User: An arginine on a helix of the target, a rhodanese-related sulfurtransferase from Cyanophyceae, meets both chains of this antibody Fv. What surrounds it?

Target sequence: MINGSRSGHMSLLHGSDFLQKAAAARLQIREVDAKGVKHLIADGATVIDVREAEEFEAGHIPGAINVRSSILSQQAPRILKDQAHSLVVVCAGGNRSAIAALELQALGYTAVASLQAGLRDWPDALVRPVAAGC

Starting Fv: VH: QVQLVQSGAEVKKPGASVKVSCKGSGYTFTNYDMHWVRQAPGQRLEWIGEILTKSGTTYYNQKFKGRVTLTVDISASTAYMELSSLRSEDTAVYYCARLVLIGRLNLLLDVWGQGTLVTVSS VL: DVVMTQSPLSLPVTPGEPASISCRSSQSLLSKLWQERFNWYLQKPGQSPQLLIYGVSNRASGVPDRFSGSGSGTDFTLKISRVEAEDVGVYYCMQISVESDTFGQGTKVEIK

Co-folded model of the target and the binder:
């Protein structure tokens, strides 16, 4: 539940169901801050960026892979075959990644964390995809 | 020994369907997912899709979506690929290939079937 | 889709000489996850493809050490230090992504 957010117009018009789903997900998942993400990466975690492709192309954590949130639960069994592998899910503000982390847990992934505040507060430089040589 | 044995060559007319079988032996069938790949004469290898042998969940190359159906019969350790509304461009050798995970991250196709030639001619 | 582009498409070689095949992906494979899904296959005449190299640089079981793979990002290379007659065939790079598997066009290696 998001305490203190009482812009009724904005809450009612911009996906109160989404925000409720994200809040419920946050109660059931592991959340980490940026320092925690860096430690998990150093220990071999894979970063899953669940933003849309355009957001990812504008800048992302080095080494992250992009799987937009709308297809993650369907596509994960195809590309993430080791359910014990350490995963960190990220998005812009932490809401999409919290929902995605819960979806991964429901699929049997046992080592999933979500970046709590999202990439908006990421402390380091983000990178862009390298275009293939034409 | 790990083997994938495919059904024999087929000759079909345009508009018909073909169903190719791929029997796995020498391993636990549901521990490894199955890919299907084809090769038209003189052309590159082309991925058709993947089926998760334990659940039956399928993933298709969008080029073939709507015309291809992948299935498994777990009790027979056999995967099937059915391609409908055949055209002359579908003339190819069709392969099944077993997906292997090595370590935590490596995905590769380690064992391939012998191939099934499907010829579509008027 | 990730497009894989091989060069050259035809590679006549003299036995005993080295050969080098390039594969370029349309998207970066810098992530360890994606590099672990980059593989090389050989299709000998009349045969099914067989695995040569997985995860960019790891030789499959039974593959002679004259074969080596390297690369990162968008650029990958397969080298044969001394080509033998049994090495003729078509070499394919391949990757597995979220959306699809894709293969390069193939490089036909033949004895000149």
């Amino acid at each position: 539940m998001i305490n203190g957010s009482r812009s009724g117009h904005m809450s009612l018009l911009h996906g109160s169901d989404f925000l409720q789903k994200a809040a419920a997900a946050r109660l059931q998942i592991r959340e980490v801050d940026a320092k925690g993400v860096k430690h998990l990466i150093a220990d071999g975690a894979t970063v899953i960026d669940v933003r849309e492709a355009e957001e990812f192309e504008a800048g992302h954590i080095p080494g992250a892979i992009n799987v937009r949130s709308s297809i993650l639960s369907q596509q994960a069994p195809r590309i993430l075959k080791d359910q014990a592998h350490s995963l960190v899910v990220v998005c812009a503000g932490g809401n999409r990644s919290a929902i995605a982390a819960l979806e991964l847990q429901a699929l049997g992934y046992t080592a999933v964390a979500s970046l709590q505040a999202g990439l908006r507060d990421w402390p380091d430089a983000l990178v862009r995809p390298v275009a293939a040589g034409c | 020994q790990v083997q994938l044995v495919q059904s024999g060559a087929e000759v079909k007319k345009p508009g018909a369907s073909v169903k190719v079988s791929c029997k796995g032996s020498g391993y636990t069938f549901t521990n490894y997912d199955m890919h299907w790949v084809r090769q038209a004469p003189g052309q590159r290898l082309e991925w058709i899709g993947e089926i998760l042998t334990k659940s039956g969940t399928t993933y298709y190359n969008q080029k073939f979506k709507g015309r291809v159906t992948l299935t498994v019969d777990i009790s027979a350790s056999t995967a099937y690929m059915e391609l409908s509304s055949l055209r002359s461009e579908d003339t190819a050798v069709y392969y099944c290939a077993r997906l292997v995970l090595i370590g935590r991250l490596n995905l590769l196709l380690d064992v391939w079937g012998q191939g099934t030639l499907v010829t579509v001619s008027s | 889709d990730v497009v894989m582009t091989q060069s050259p498409l035809s590679l006549p070689v003299t036995p005993g000489e080295p050969a080098s095949i390039s594969c370029r992906s349309s998207q970066s494979l810098l992530s360890k996850l994606w590099q672990e899904r980059f593989n090389w296959y050989l299709q000998k005449p009349g045969q099914s493809p067989q695995l040569l190299i997985y995860g960019v640089s790891n030789r499959a079981s039974g593959v002679p050490d004259r074969f080596s793979g390297s690369g990162s990002g968008t650029d990958f290379t397969l080298k044969i230090s001394r080509v033998e007659a049994e090495d003729v065939g078509v070499y394919y790079c391949m990757q597995i992504s979220v959306e699809s598997d894709t293969f390069g066009q193939g490089t036909k290696v033949e004895i000149k």

Model: That is target Arg78. Numbering runs sequentially along each chain, with HC and LC marking the binder's heavy and light chains. Arg78 forms salt bridges with HC Glu50 and LC Asp101 and lies against HC Trp47 and HC Tyr59. Nearby, target Lys81 pairs with HC Asp33 and HC Glu50. Every structure and effect here is a prediction, with no binding measurement behind it.

User: HC Thr57, in CDR-H2, has no steady contact with the target. What does T57Q do?

Model: The modelled interface improves, and this mutant becomes the reference, the design that further swaps build on. HC Gln57 hydrogen-bonds to the backbone of target Gln74, probably because its longer side chain spans a gap that threonine cannot.

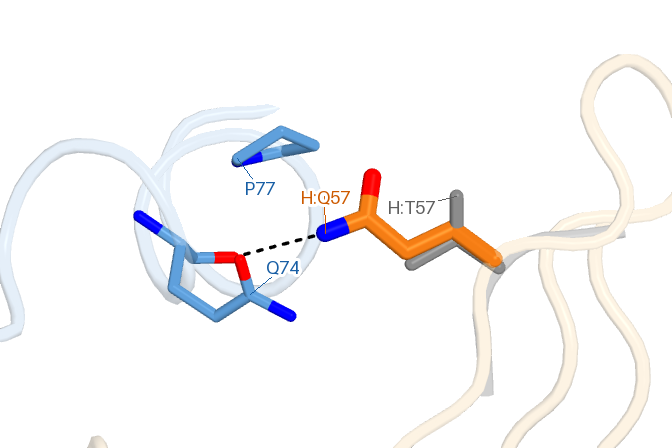
HC T57Q beside target Gln74 and Pro77, with the old side chain gray, the new one orange and target residues blue. The close-ups each come from a single predicted structure, whose polar contacts are dashed; the text counts only contacts that most of the models share.

User: LC Arg37, in CDR-L1, hydrogen-bonds to the backbone of target Ile79. How does R37K fare?

Model: It comes out far behind in the prediction, and the complex is too uncertain to read contacts from. Lysine keeps the charge, so the reach and hydrogen-bonding geometry of arginine likely matter.

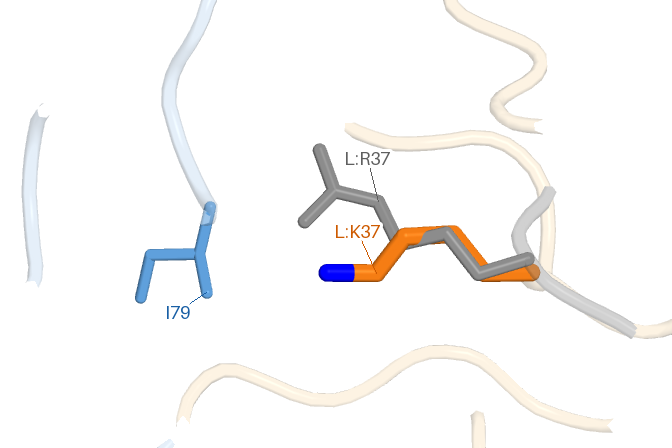
LC R37K overlaid on the reference pose, with target Ile79.

User: HC Tyr59, in CDR-H2, rests against target Gln74, Gln75 and Arg78 and hydrogen-bonds to the Gln74 backbone. What about Y59R?

Model: The swap is computed to be strongly unfavorable. No reliable binding arrangement emerges, but losing the ring and putting a positive charge beside target Arg78 are plausible causes.

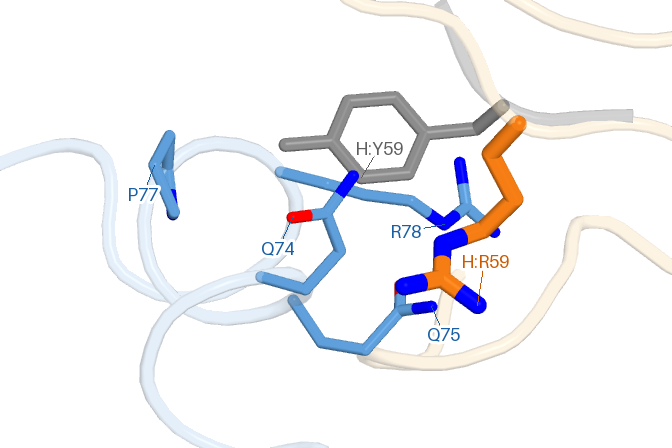
HC Y59R overlaid on the reference pose, with target Gln74, Gln75, Pro77 and Arg78.

User: HC Gln57 has that bond to the target's Gln74 backbone. What happens with Q57Y?

Model: This mutant is far inferior by the score, so glutamine stays. Its placement on the target is unresolved. A rigid, bulky ring may not fit where a flexible amide or a small threonine does.

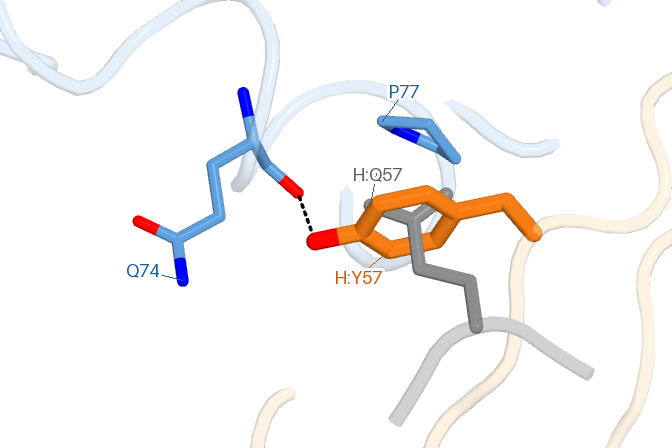
HC Q57Y with target Gln74 and Pro77.

User: LC Leu30, in CDR-L1, makes no consistent target contact. And L30D?

Model: It comes out ahead in the prediction and joins HC T57Q in the reference. LC Asp30 only grazes target Gly63, while LC Leu33 regains a contact with target Thr46 seen in the starting design. Aspartate may suit an exposed loop position better than leucine, but these contacts do not clearly explain the gain.

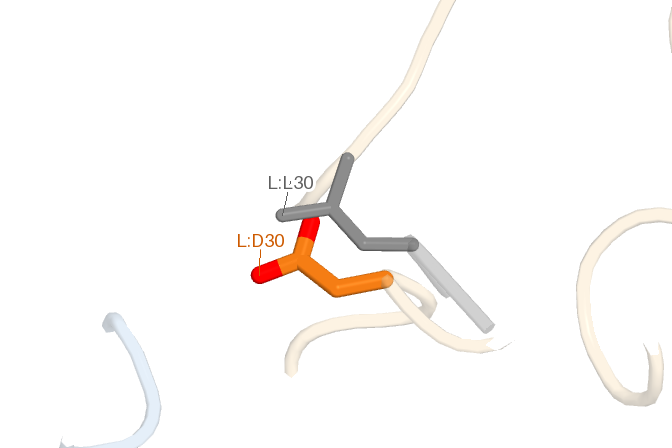
LC L30D, with no target residue near enough to draw.

User: HC Leu101, in CDR-H3, lies against target Lys81 and Asp82. What does L101Y change?

Model: The prediction is about level, and the reference stands. The tyrosine touches Lys81 but not Asp82, and LC Leu33 loses target Thr46. The larger ring seems tolerated without adding anything.

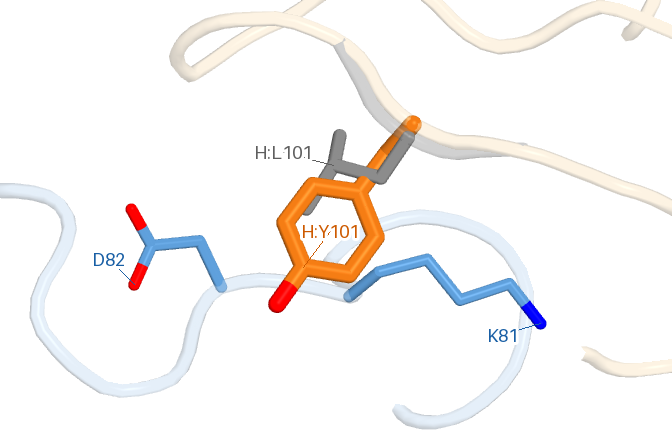
HC L101Y with target Lys81 and Asp82.

User: In the reference, LC Glu99 of CDR-L3 forms a salt bridge with target Arg68, touches Ile71 and Gln75, and bonds to Gln75 through its own backbone. How does E99L do?

Model: It roughly ties by the score and is not kept. Leucine retains only the packing against Gln75. The polar contacts may bring little net benefit, as often happens when water competes for them.

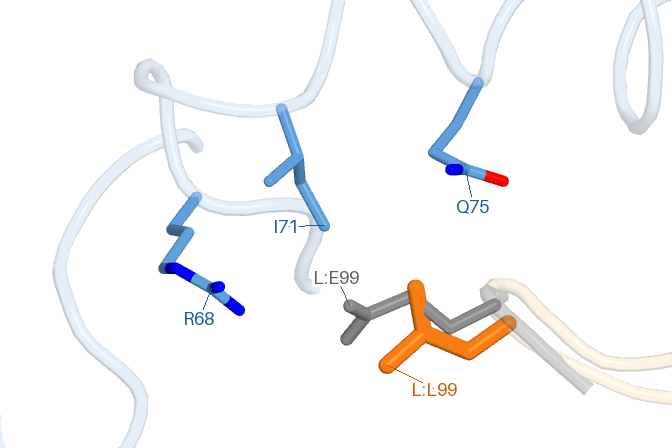
LC E99L with target Arg68, Ile71 and Gln75.

User: LC Gln27, in CDR-L1, has no regular partner on the target. What comes of Q27L?

Model: It is computed to be about neutral, so glutamine remains. Leucine finds no partner either, which probably explains the result.

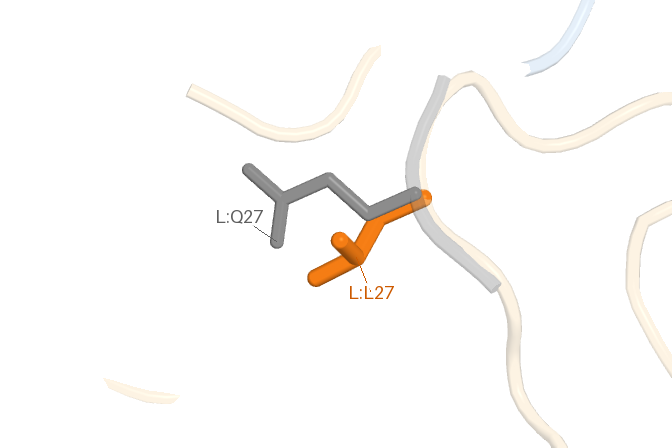
LC Q27L, with no target residue within drawing range.

User: LC Ser97, in CDR-L3, uses its backbone to hydrogen-bond with target Arg78. What about S97E?

Model: The modelled interface rates much the same, leaving the reference in place. The backbone bond persists, LC Val98 picks up target Ile79, and LC Leu33 loses target Thr46. Glutamate forms no salt bridge with Arg78, so the main chain appears to do the work here.

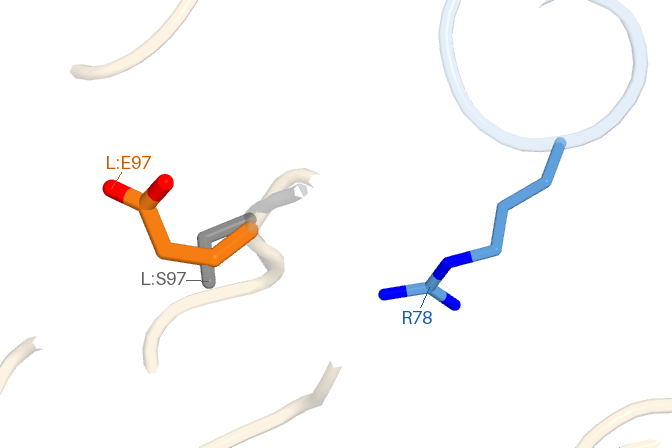
LC S97E with target Arg78.

User: LC Ser100, in the same loop, also bonds to target Arg78 through its backbone. And S100T?

Model: The prediction hardly moves, and serine stays. Threonine just brushes Arg78, and the contact between LC Leu33 and target Thr46 drops out. Neither that contact nor the backbone bond seems decisive.

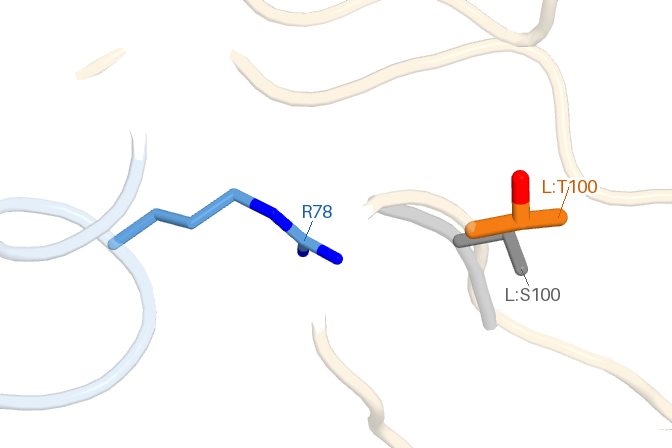
LC S100T with target Arg78.

User: Back at LC Gln27, which lacks a steady contact, what does Q27V do?

Model: It is about even by the score and is not adopted. Valine, like leucine, stays clear of the target, suggesting that a hydrophobic side chain has nothing to engage here.

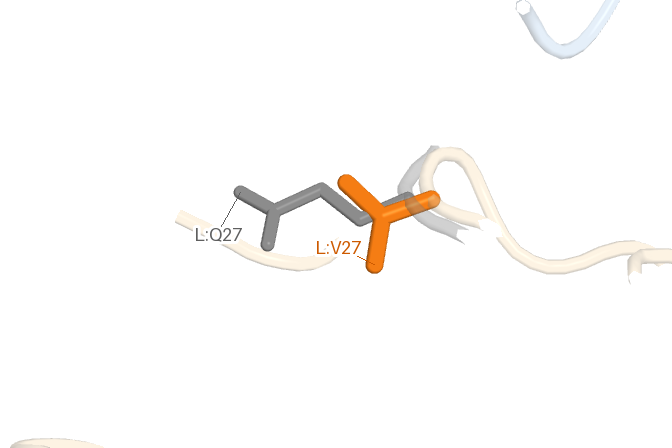
LC Q27V, with no target residue close enough to show.

User: HC Tyr59 contacts target Gln74, Gln75 and Arg78. How does Y59I compare?

Model: The modelled interface deteriorates. Isoleucine still meets Arg78 but loses both glutamines, including the hydrogen bond to the Gln74 backbone. Hydrophobicity alone apparently cannot replace tyrosine's reach and hydroxyl.

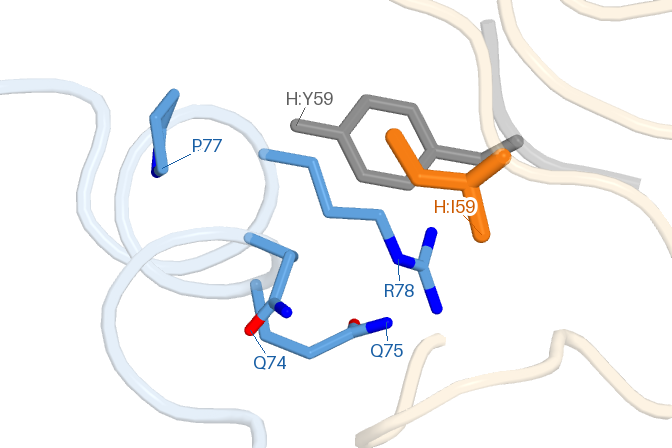
HC Y59I with target Gln74, Gln75, Pro77 and Arg78.

User: LC Ser31, in CDR-L1, sits against target Gly63 and hydrogen-bonds to its backbone. What follows from S31K?

Model: It comes out behind in the prediction. Lysine touches target Gly63 and Ile65 and trades the backbone bond for one to target His60. LC Val98 gains target Ile79, while LC Leu33 loses target Thr46. A short polar side chain probably fits this target loop better, despite lysine's new contacts.

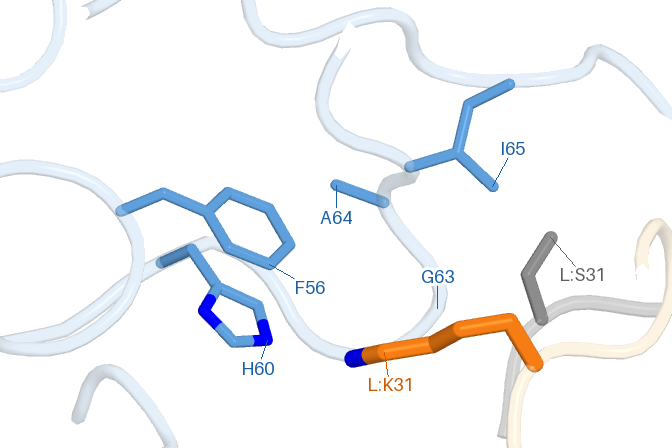
LC S31K with target Phe56, His60, Gly63, Ala64 and Ile65.

User: What if HC Tyr59, with its contacts to target Gln74, Gln75 and Arg78, takes the swap Y59V?

Model: That is computed to be unfavorable. Valine reaches only Arg78; LC Ser100 also loses its bond to that arginine, and LC Leu33 its contact with target Thr46. Like isoleucine, valine seems too short to cover this stretch of helix.

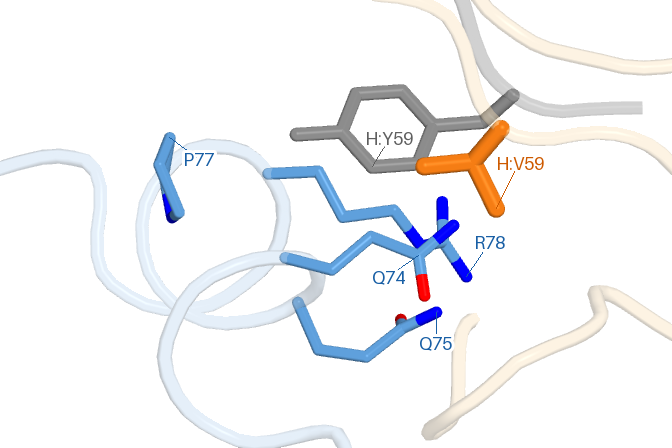
HC Y59V with target Gln74, Gln75, Pro77 and Arg78.

User: Which design is best overall?

Model: The reference carrying HC T57Q/LC L30D. It is far superior to the start by the score, and its interface is predicted with confidence.

Its sequence: VH: QVQLVQSGAEVKKPGASVKVSCKGSGYTFTNYDMHWVRQAPGQRLEWIGEILTKSGQTYYNQKFKGRVTLTVDISASTAYMELSSLRSEDTAVYYCARLVLIGRLNLLLDVWGQGTLVTVSS VL: DVVMTQSPLSLPVTPGEPASISCRSSQSLDSKLWQERFNWYLQKPGQSPQLLIYGVSNRASGVPDRFSGSGSGTDFTLKISRVEAEDVGVYYCMQISVESDTFGQGTKVEIK

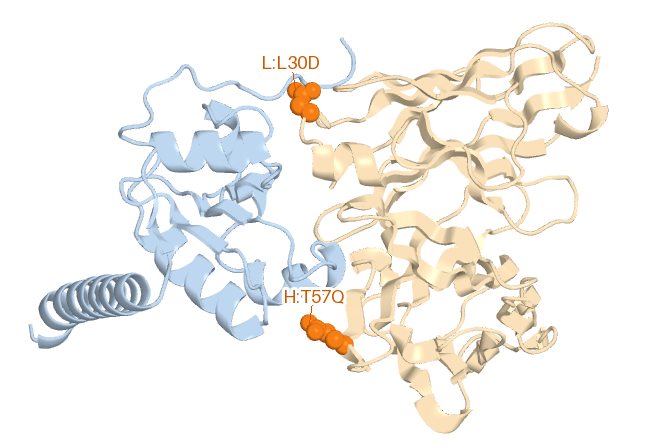
The whole final complex, with the target pale blue, the binder pale orange, and HC Gln57 and LC Asp30 as orange spheres.

User: What does this target want from a binder?

Model: The predictions favor tyrosine at HC 59 and glutamine at HC 57, both bonding to the backbone of target Gln74. They also favor arginine at LC 37 for the backbone of target Ile79, a small serine at LC 31 for that of target Gly63, and aspartate over leucine at LC 30. Acidic HC Asp33, HC Glu50 and LC Asp101 complement target Arg78 and Lys81 in the model, though no mutant tests them.

The swaps at HC 101 and LC 27, 97, 99 and 100 make little predicted difference. What the predictions disfavor is arginine or a short branched side chain at HC 59, tyrosine at HC 57, and lysine at LC 31 or LC 37.